User: What chemical problem does this site on a NUDIX domain-containing protein from Bacillota pose for a minibinder?

Expert: It mixes greasy strand residues with aromatic loops and charges of both signs. A binder has to cover nonpolar surface without burying unpartnered charges.

User: Here is the target: MNNLIRIGVGALVQDDCNRILLVKHGYRSYWYDRWILPGGMLEPGETLVDCAKREVFEETGLEVVIGPHLITFERIVKTETGVILHVVYVDFWARAIGGILAPGDDVGEAMWAKVEELSKLWPAIHEDTQIILRAANLLPLMHGDRDGDR

And the starting binder: MSLSELIKLFKEVLEEAKETKDLKEFDKQSIDYVSKIVELVEKTDDEKLKKEADEIFQEMMKTYEELEKQQ

Predicted structure:
């Protein structure tokens, strides 16, 4: 069996204080101690929006409103014997509306990161998450930041 | 974490899946591990590690087959 076509759904969650929500996967998911957006795999019978809400809540304890689509991209892995991984990642804008931030079972850390501090965090942010943040125009140096400006 | 360490951890995931027989959890973990291992394989010229990664992918597919038969 190599029918590994999955839909990964994530959310760029913002609050009213110009912060975005980042997580690190914990003990069983060794993603290089890199910050990522909350998210997970679509389950049969749920919409993309419901998946995004569920995953944010499971991982962080926060309730969110899912906004418009942000970006879709793919990961496909082929070997000589066929396709062993095929994931389509769909990410949405989102806004926090409730709950208390508390990392879930498979999440080791969760934090609100200030958008203006993303340049300091950038090396610790996973490359896939960097792609998503770039699509959101949240690149610190590209998002209106200039030499000598605050 | 190095590619070698990631492969070792994924082997533990495979063994655990054979004991728990939890296909859904195994699938979630496999997606994470394969994605990361491939990223590191693309960055290395170490042919031994590339072969080890290919071997663990073959074991993963065999584990899927075993678990699917038990569903």
């Amino acid at each position: 069996m190599n029918n590994l076509i999955r839909i990964g759904v994530g959310a760029l969650v913002q609050d009213d204080c110009n912060r975005i929500l980042l997580v690190k996967h914990g003990y069983r998911s060794y993603w290089y101690d890199r910050w990522i957006l909350p998210g997970g795999m679509l389950e049969p019978g749920e919409t993309l929006v419901d998946c995004a809400k569920r995953e944010v809540f499971e991982e962080t304890g926060l309730e969110v409103v899912i906004g418009p689509h942000l970006i879709t991209f793919e990961r496909i892995v082929k070997t000589e014997t066929g396709v062993i991984l095929h994931v389509v990642y769909v990410d949405f804008w989102a806004r926090a509306i409730g709950g208390i931030l508390a990392p879930g079972d498979d999440v080791g850390e969760a934090m609100w990161a200030k958008v203006e501090e993303l340049s300091k965090l950038w090396p610790a942010i996973h490359e896939d998450t960097q792609i998503i943040l770039r699509a959101a125009n949240l690149l610190p140096l590209m998002h209106g930041d200039r030499d000598g400006d605050r | 974490m190095s590619l070698s360490e990631l492969i070792k951890l994924f082997k533990e995931v495979l063994e655990e899946a054979k004991e728990t027989k939890d296909l859904k959890e195994f699938d979630k973990q496999s997606i994470d591990y394969v994605s990361k291992i491939v990223e590191l394989v693309e960055k290395t010229d170490d042919e031994k590690l590339k072969k080890e990664a290919d071997e663990i992918f073959q074991e993963m597919m065999k584990t899927y087959e075993e678990l699917e038969k038990q569903q």

Expert: All structures and binding changes here are computed, not measured. Each step mutates the running best, initially this helical binder.

User: Rate Met1 to Phe with Phe57 to Tyr: helps, hurts, or neutral?

Expert: It is predicted to hurt. The binder's Met1, in a loop, lay against target Tyr30, and Phe57, in helix 3, against target Ile84. The variant cannot be placed reliably, so contacts offer no explanation. Both mutations are dropped.

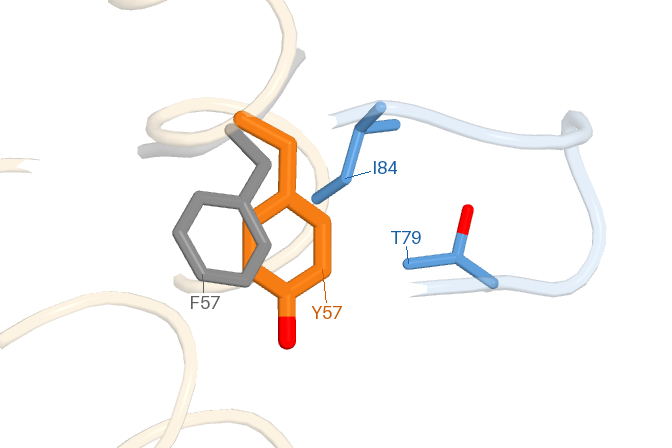
Phe57 to Tyr near target Thr79 and Ile84, with the old side chain gray, the new one orange and target residues blue. These views use one predicted model apiece and draw its polar contacts as dashes; the description keeps to bonds found in a majority of the models.

User: Do Leu40 to Phe and Tyr64 to Ile make a better or worse binder?

Expert: Neither; predicted binding stays comparable. Position 40, in helix 2, loses target Tyr32, while position 64, in helix 3, leaves target Met1 and only grazes target Arg6. The binder shifts and gains contacts with target Val77 and Val87, perhaps compensating. The running best stands.

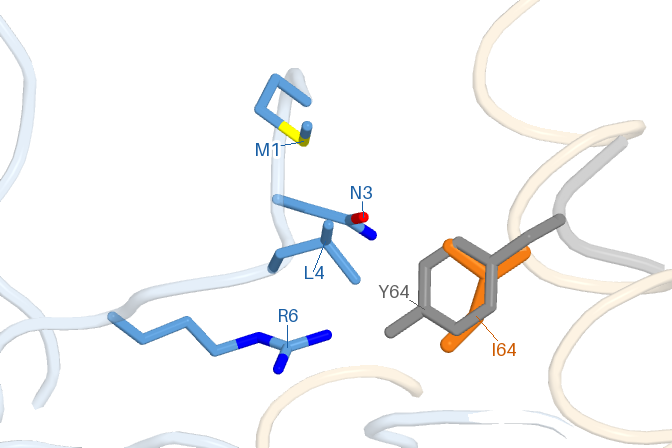
Tyr64 to Ile near target Met1, Leu4 and Arg6.

User: For Met1 to Val with Leu9 to Ile, which way does binding move?

Expert: No real change is predicted. Both positions, at the binder's N-terminal end, move from target Tyr30 to Trp31, plausibly an even trade of aromatic partners. Neither mutation is kept.

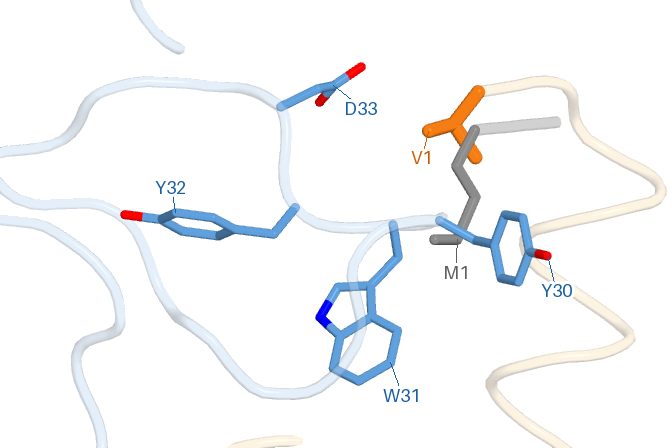
Met1 to Val near target Tyr30, Trp31 and Tyr32.

User: Do Gln29 to Asn and Val34 to Phe weaken binding?

Expert: Yes, severely, in the prediction. In helix 2, Gln29 only brushed target Arg28, while Val34 rested on target Leu85. No dependable bound arrangement emerges. A phenyl ring may be too bulky there, though the mutations are not separated. Both are discarded.

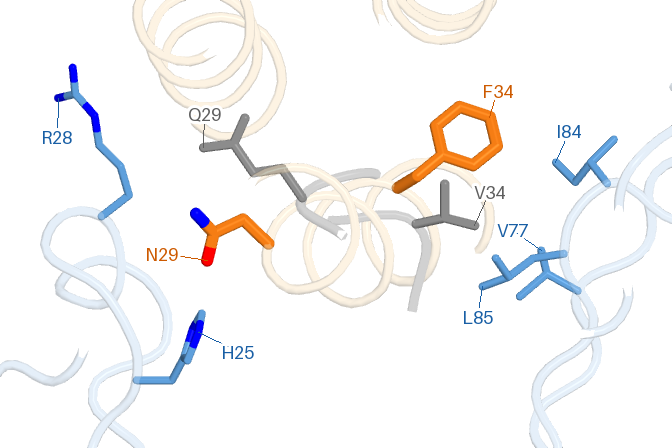
Val34 to Phe and Gln29 to Asn near target Arg28, Val77, Ile84 and Leu85.

User: Is binding enhanced by Leu3 to Phe with Leu6 to Asn?

Expert: No, predicted binding is essentially unaltered. In helix 1, position 3 has no lasting target contact either way, and position 6 loses target Tyr30 as the binder shifts. That contact seems dispensable. The running best stays.

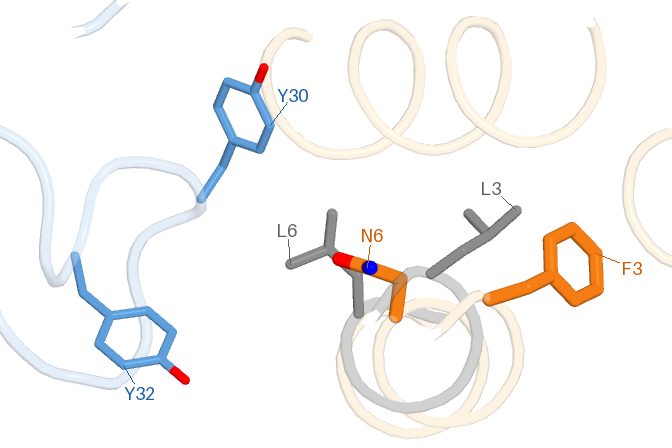
Leu6 to Asn and Leu3 to Phe near target Tyr30 and Tyr32.

User: Would Asp32 to His and Ser35 to Leu hurt how the binder sticks?

Expert: No, they are predicted to help. Both original helix 2 residues hardly reached the target. His32 now lies against target His25 and Trp31, Leu35 against target Arg75 and Leu85, and the binder's Val34 gains target Val77. Replacing small polar groups with larger ones that cover more surface probably explains the gain. The pair enters the running best.

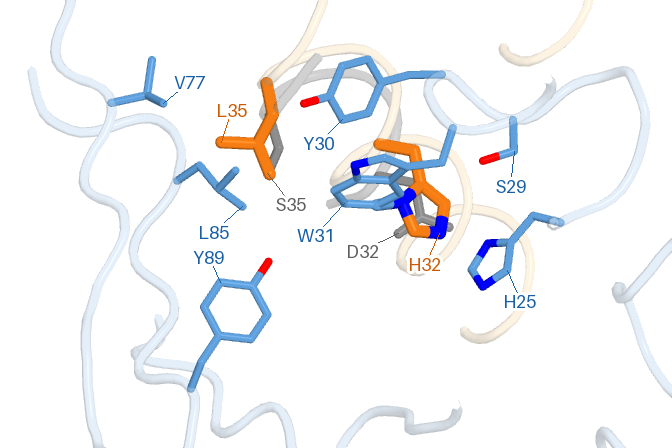
Asp32 to His and Ser35 to Leu near target His25, Trp31 and Leu85.

User: Rate Ser4 to Ala, Phe57 to Leu and Glu65 to Phe together.

Expert: They are predicted to hurt. Position 4 stays out of contact, and Leu57 still meets target Ile84. In helix 3, position 65 loses target Met1, and the binder's Glu68 loses both its packing and its backbone hydrogen bond to that residue. Those losses may account for the decline. None is retained.

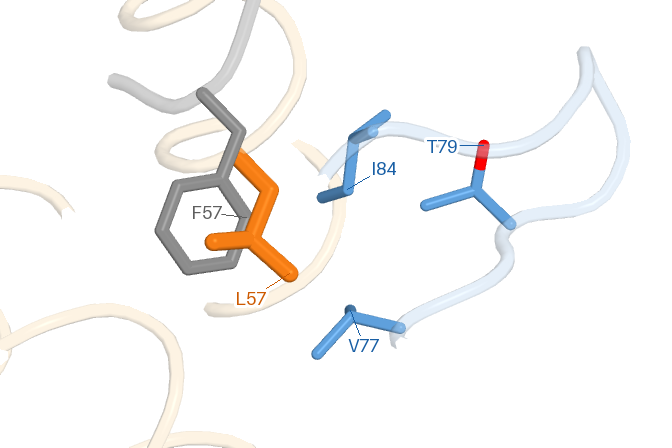
Phe57 to Leu near target Val77, Thr79 and Ile84.

User: Better or worse with Asp27 to Glu, Val38 to Gly and Asp54 to Ala?

Expert: A better binder, by prediction. In helix 2, Glu27 preserves the salt bridge to target Arg6, while Gly38 gives up most contact with target Val77. In helix 3, Ala54 newly meets target Thr79, and Phe57 gains target Val77 and Thr79. The binder's Lys43 pairs with target Glu127, although Lys24 loses target Glu43. Helix 3 may be settling closer, but no single mutation can be credited. All three join the running best.

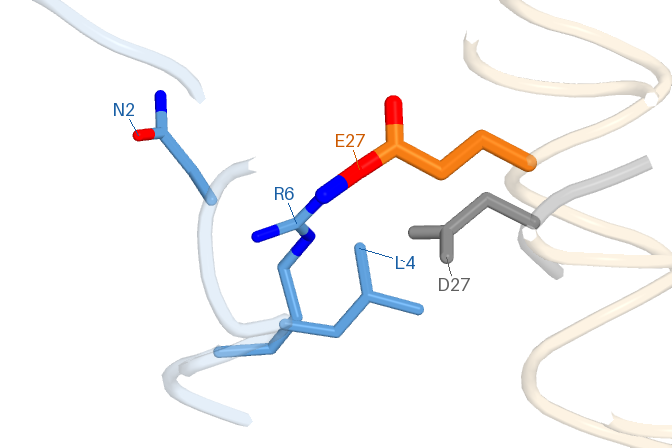
Asp27 to Glu near target Asn2, Leu4 and Arg6.

User: Which direction does binding take with Gly38 to Glu, Glu39 to Trp and Lys43 to His?

Expert: Sharply downward, in the model. Along helix 2, Glu38 meets target Val77, and Trp39 replaces a like-charge encounter with target Glu127 by packing and a hydrogen bond. However, His43 loses the salt bridge to that glutamate. This loss, or a carboxylate against greasy valine, may outweigh the added contacts. The set is dropped.

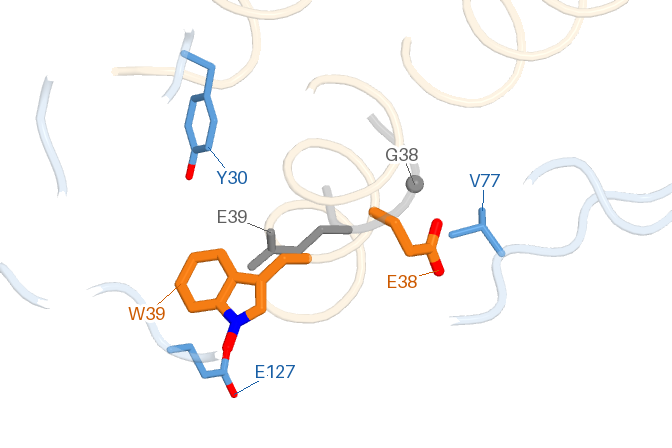
Glu39 to Trp and Gly38 to Glu near target Tyr30, Val77 and Glu127.

User: Do Glu39 to Val and Phe57 to Trp weaken binding?

Expert: Yes, a large loss is predicted. Val39 removes the like charge near target Glu127, but the binder shifts and Lys43 loses its bridge there. Trp57 keeps target Thr79 and Ile84 while losing Val77, so the larger ring may fit poorly. Neither is carried forward.

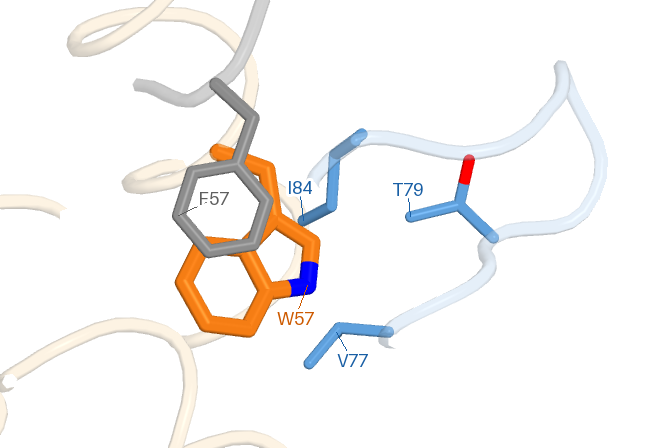
Phe57 to Trp near target Val77, Thr79 and Ile84.

User: Is binding enhanced by Glu12 to Tyr with Tyr64 to Phe?

Expert: No, it is expected to stay much the same. Position 12, in helix 1, gives up a salt bridge with target Arg28, and position 64 leaves target Met1. Neither contact appears essential, and the running best is unchanged.

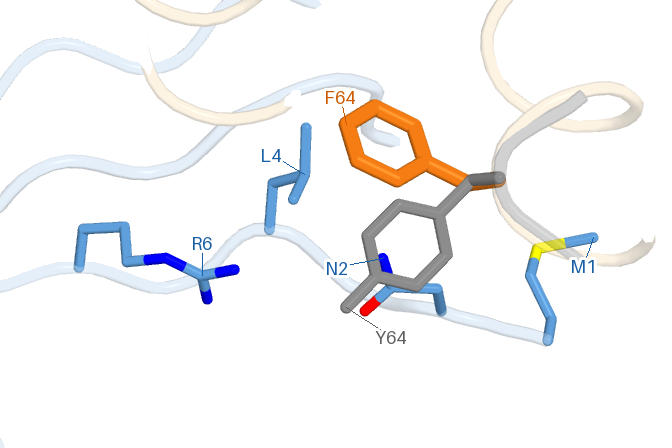
Tyr64 to Phe near target Met1, Asn2 and Arg6.

User: Would Val13 to Gln, Tyr33 to Trp and Gln58 to Ser hurt?

Expert: Yes, they are predicted to hurt. Previously out of contact, position 13 in helix 1 now meets target Arg28, and position 33 in helix 2 skims it. In helix 3, position 58 loses its hydrogen bond to target Thr81, and Phe57 loses target Thr79. These contacts do not single out a cause. All are dropped.

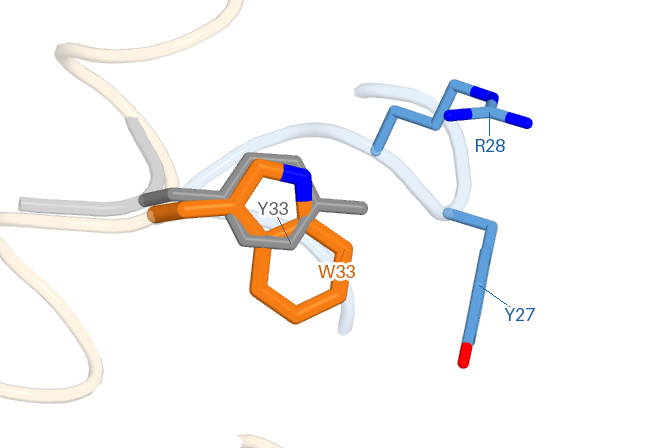
Tyr33 to Trp near target Tyr27 and Arg28.

User: Rate His32 to Leu with Gly38 to Trp.

Expert: Neutral, by prediction. Leu32 sits against target Trp31, which His32 only brushes in the running best. Trp38 spreads over target Val77, Lys78 and Thr79, while the binder's Phe57 loses Thr79. Gains and losses may cancel, and position 38 seems to have room for bulk. Neither mutation is adopted.

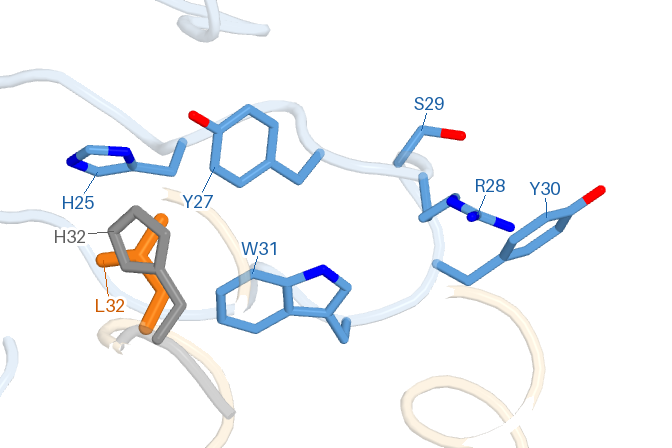
His32 to Leu near target Ser29, Tyr30 and Trp31.

User: Do Glu27 to Met, Leu35 to Ile and Glu65 to Thr make a better or worse binder?

Expert: A far worse binder, in the prediction. Ile35 keeps target Leu85 and adds Arg75, and Thr65 newly grazes target Met1. Uncharged Met27 cannot form the salt bridge to target Arg6, and Lys43 loses target Glu127. New polar contacts elsewhere apparently do not make up for those bridges. The running best stands.

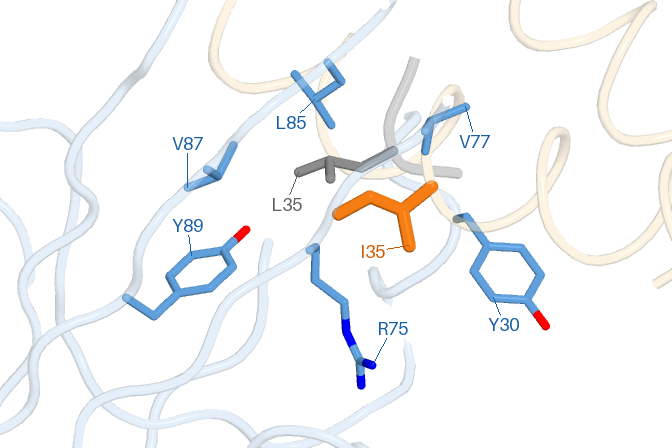
Leu35 to Ile near target Arg75, Val77 and Leu85.

User: For Gln58 to Glu with Met61 to Leu, which way does binding move?

Expert: Upward: predicted binding improves. In helix 3, Glu58 gives up the hydrogen bond to target Thr81, while Leu61 meets target Asn2, where Met61 had no stable contact in the running best. That hydrogen bond thus looks dispensable. Leucine may seat better, though its effect is not isolated. Both enter the running best.

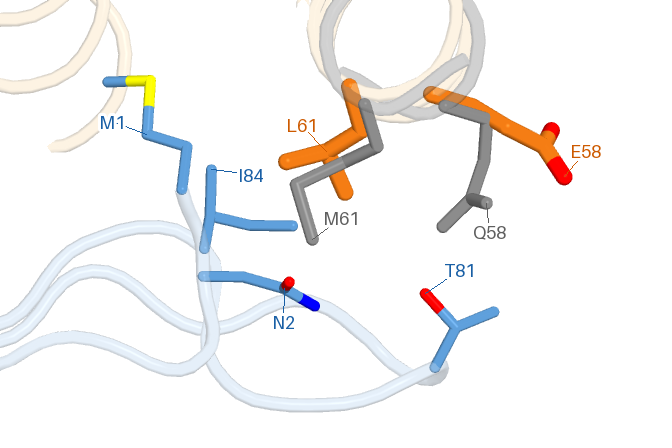
Met61 to Leu and Gln58 to Glu near target Asn2, Thr81 and Ile84.

User: Do Tyr33 to Ile and Ala54 to Asn weaken binding?

Expert: Yes, they are predicted to. Position 33 trades a faint contact with target Arg28 for one with Tyr30, and Asn54 still meets target Thr79. The binder's Ser30 loses target Met1 and Val34 loses target Ile84, suggesting looser packing. Both mutations are dropped.

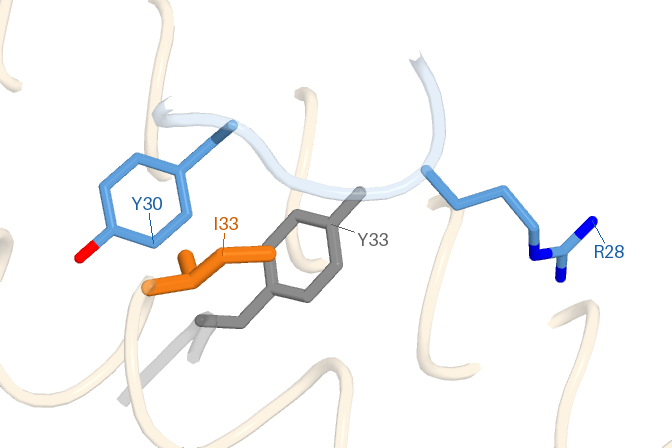
Tyr33 to Ile near target Arg28 and Tyr30.

User: Which design comes out best overall?

Expert: The one carrying Asp27 to Glu, Asp32 to His, Ser35 to Leu, Val38 to Gly, Asp54 to Ala, Gln58 to Glu and Met61 to Leu. Its interface is modelled with confidence, and it is predicted to bind far better than the start.

Its sequence is: MSLSELIKLFKEVLEEAKETKDLKEFEKQSIHYVLKIGELVEKTDDEKLKKEAAEIFEEMLKTYEELEKQQ

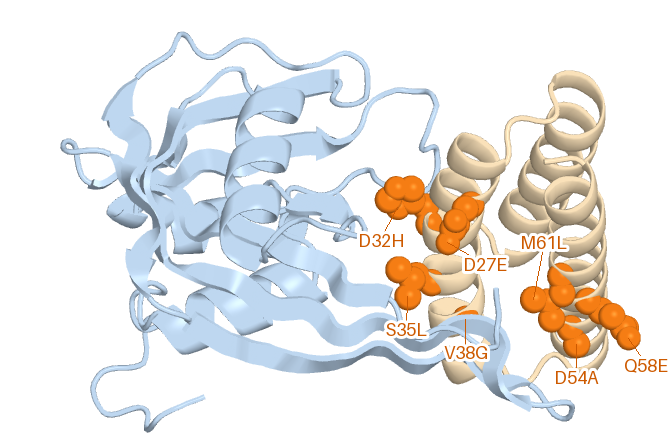
The whole final complex, with the target pale blue, the binder pale orange and side chains that differ from the start as orange spheres.

User: What does this target want from a binder?

Expert: The predictions favor a nonpolar core, with binder Ile31, Val34, Leu35 and Phe57 covering target Met41, Val77, Ile84 and Leu85. Beside it, they favor small Ala54 against target Thr79, Leu61 against target Asn2, and histidine or leucine at position 32 against target Trp31.

Around that core, they favor an acid at binder position 27 for target Arg6 and lysine at 43 for target Glu127. Binder Glu16, Lys24 and Lys28 add bridges to target Arg28, Glu43 and Asp106. The binder's N-terminal end and position 64 appear tolerant.

Since mutations came in groups, the cautions are inferences. The predictions disfavor replacing Phe57 or Tyr33, putting a bulky ring at 34 or an acid at 38, and removing the charge at 27 or 43. They also disfavor relieving Glu39's like-charge contact at the cost of Lys43's salt bridge.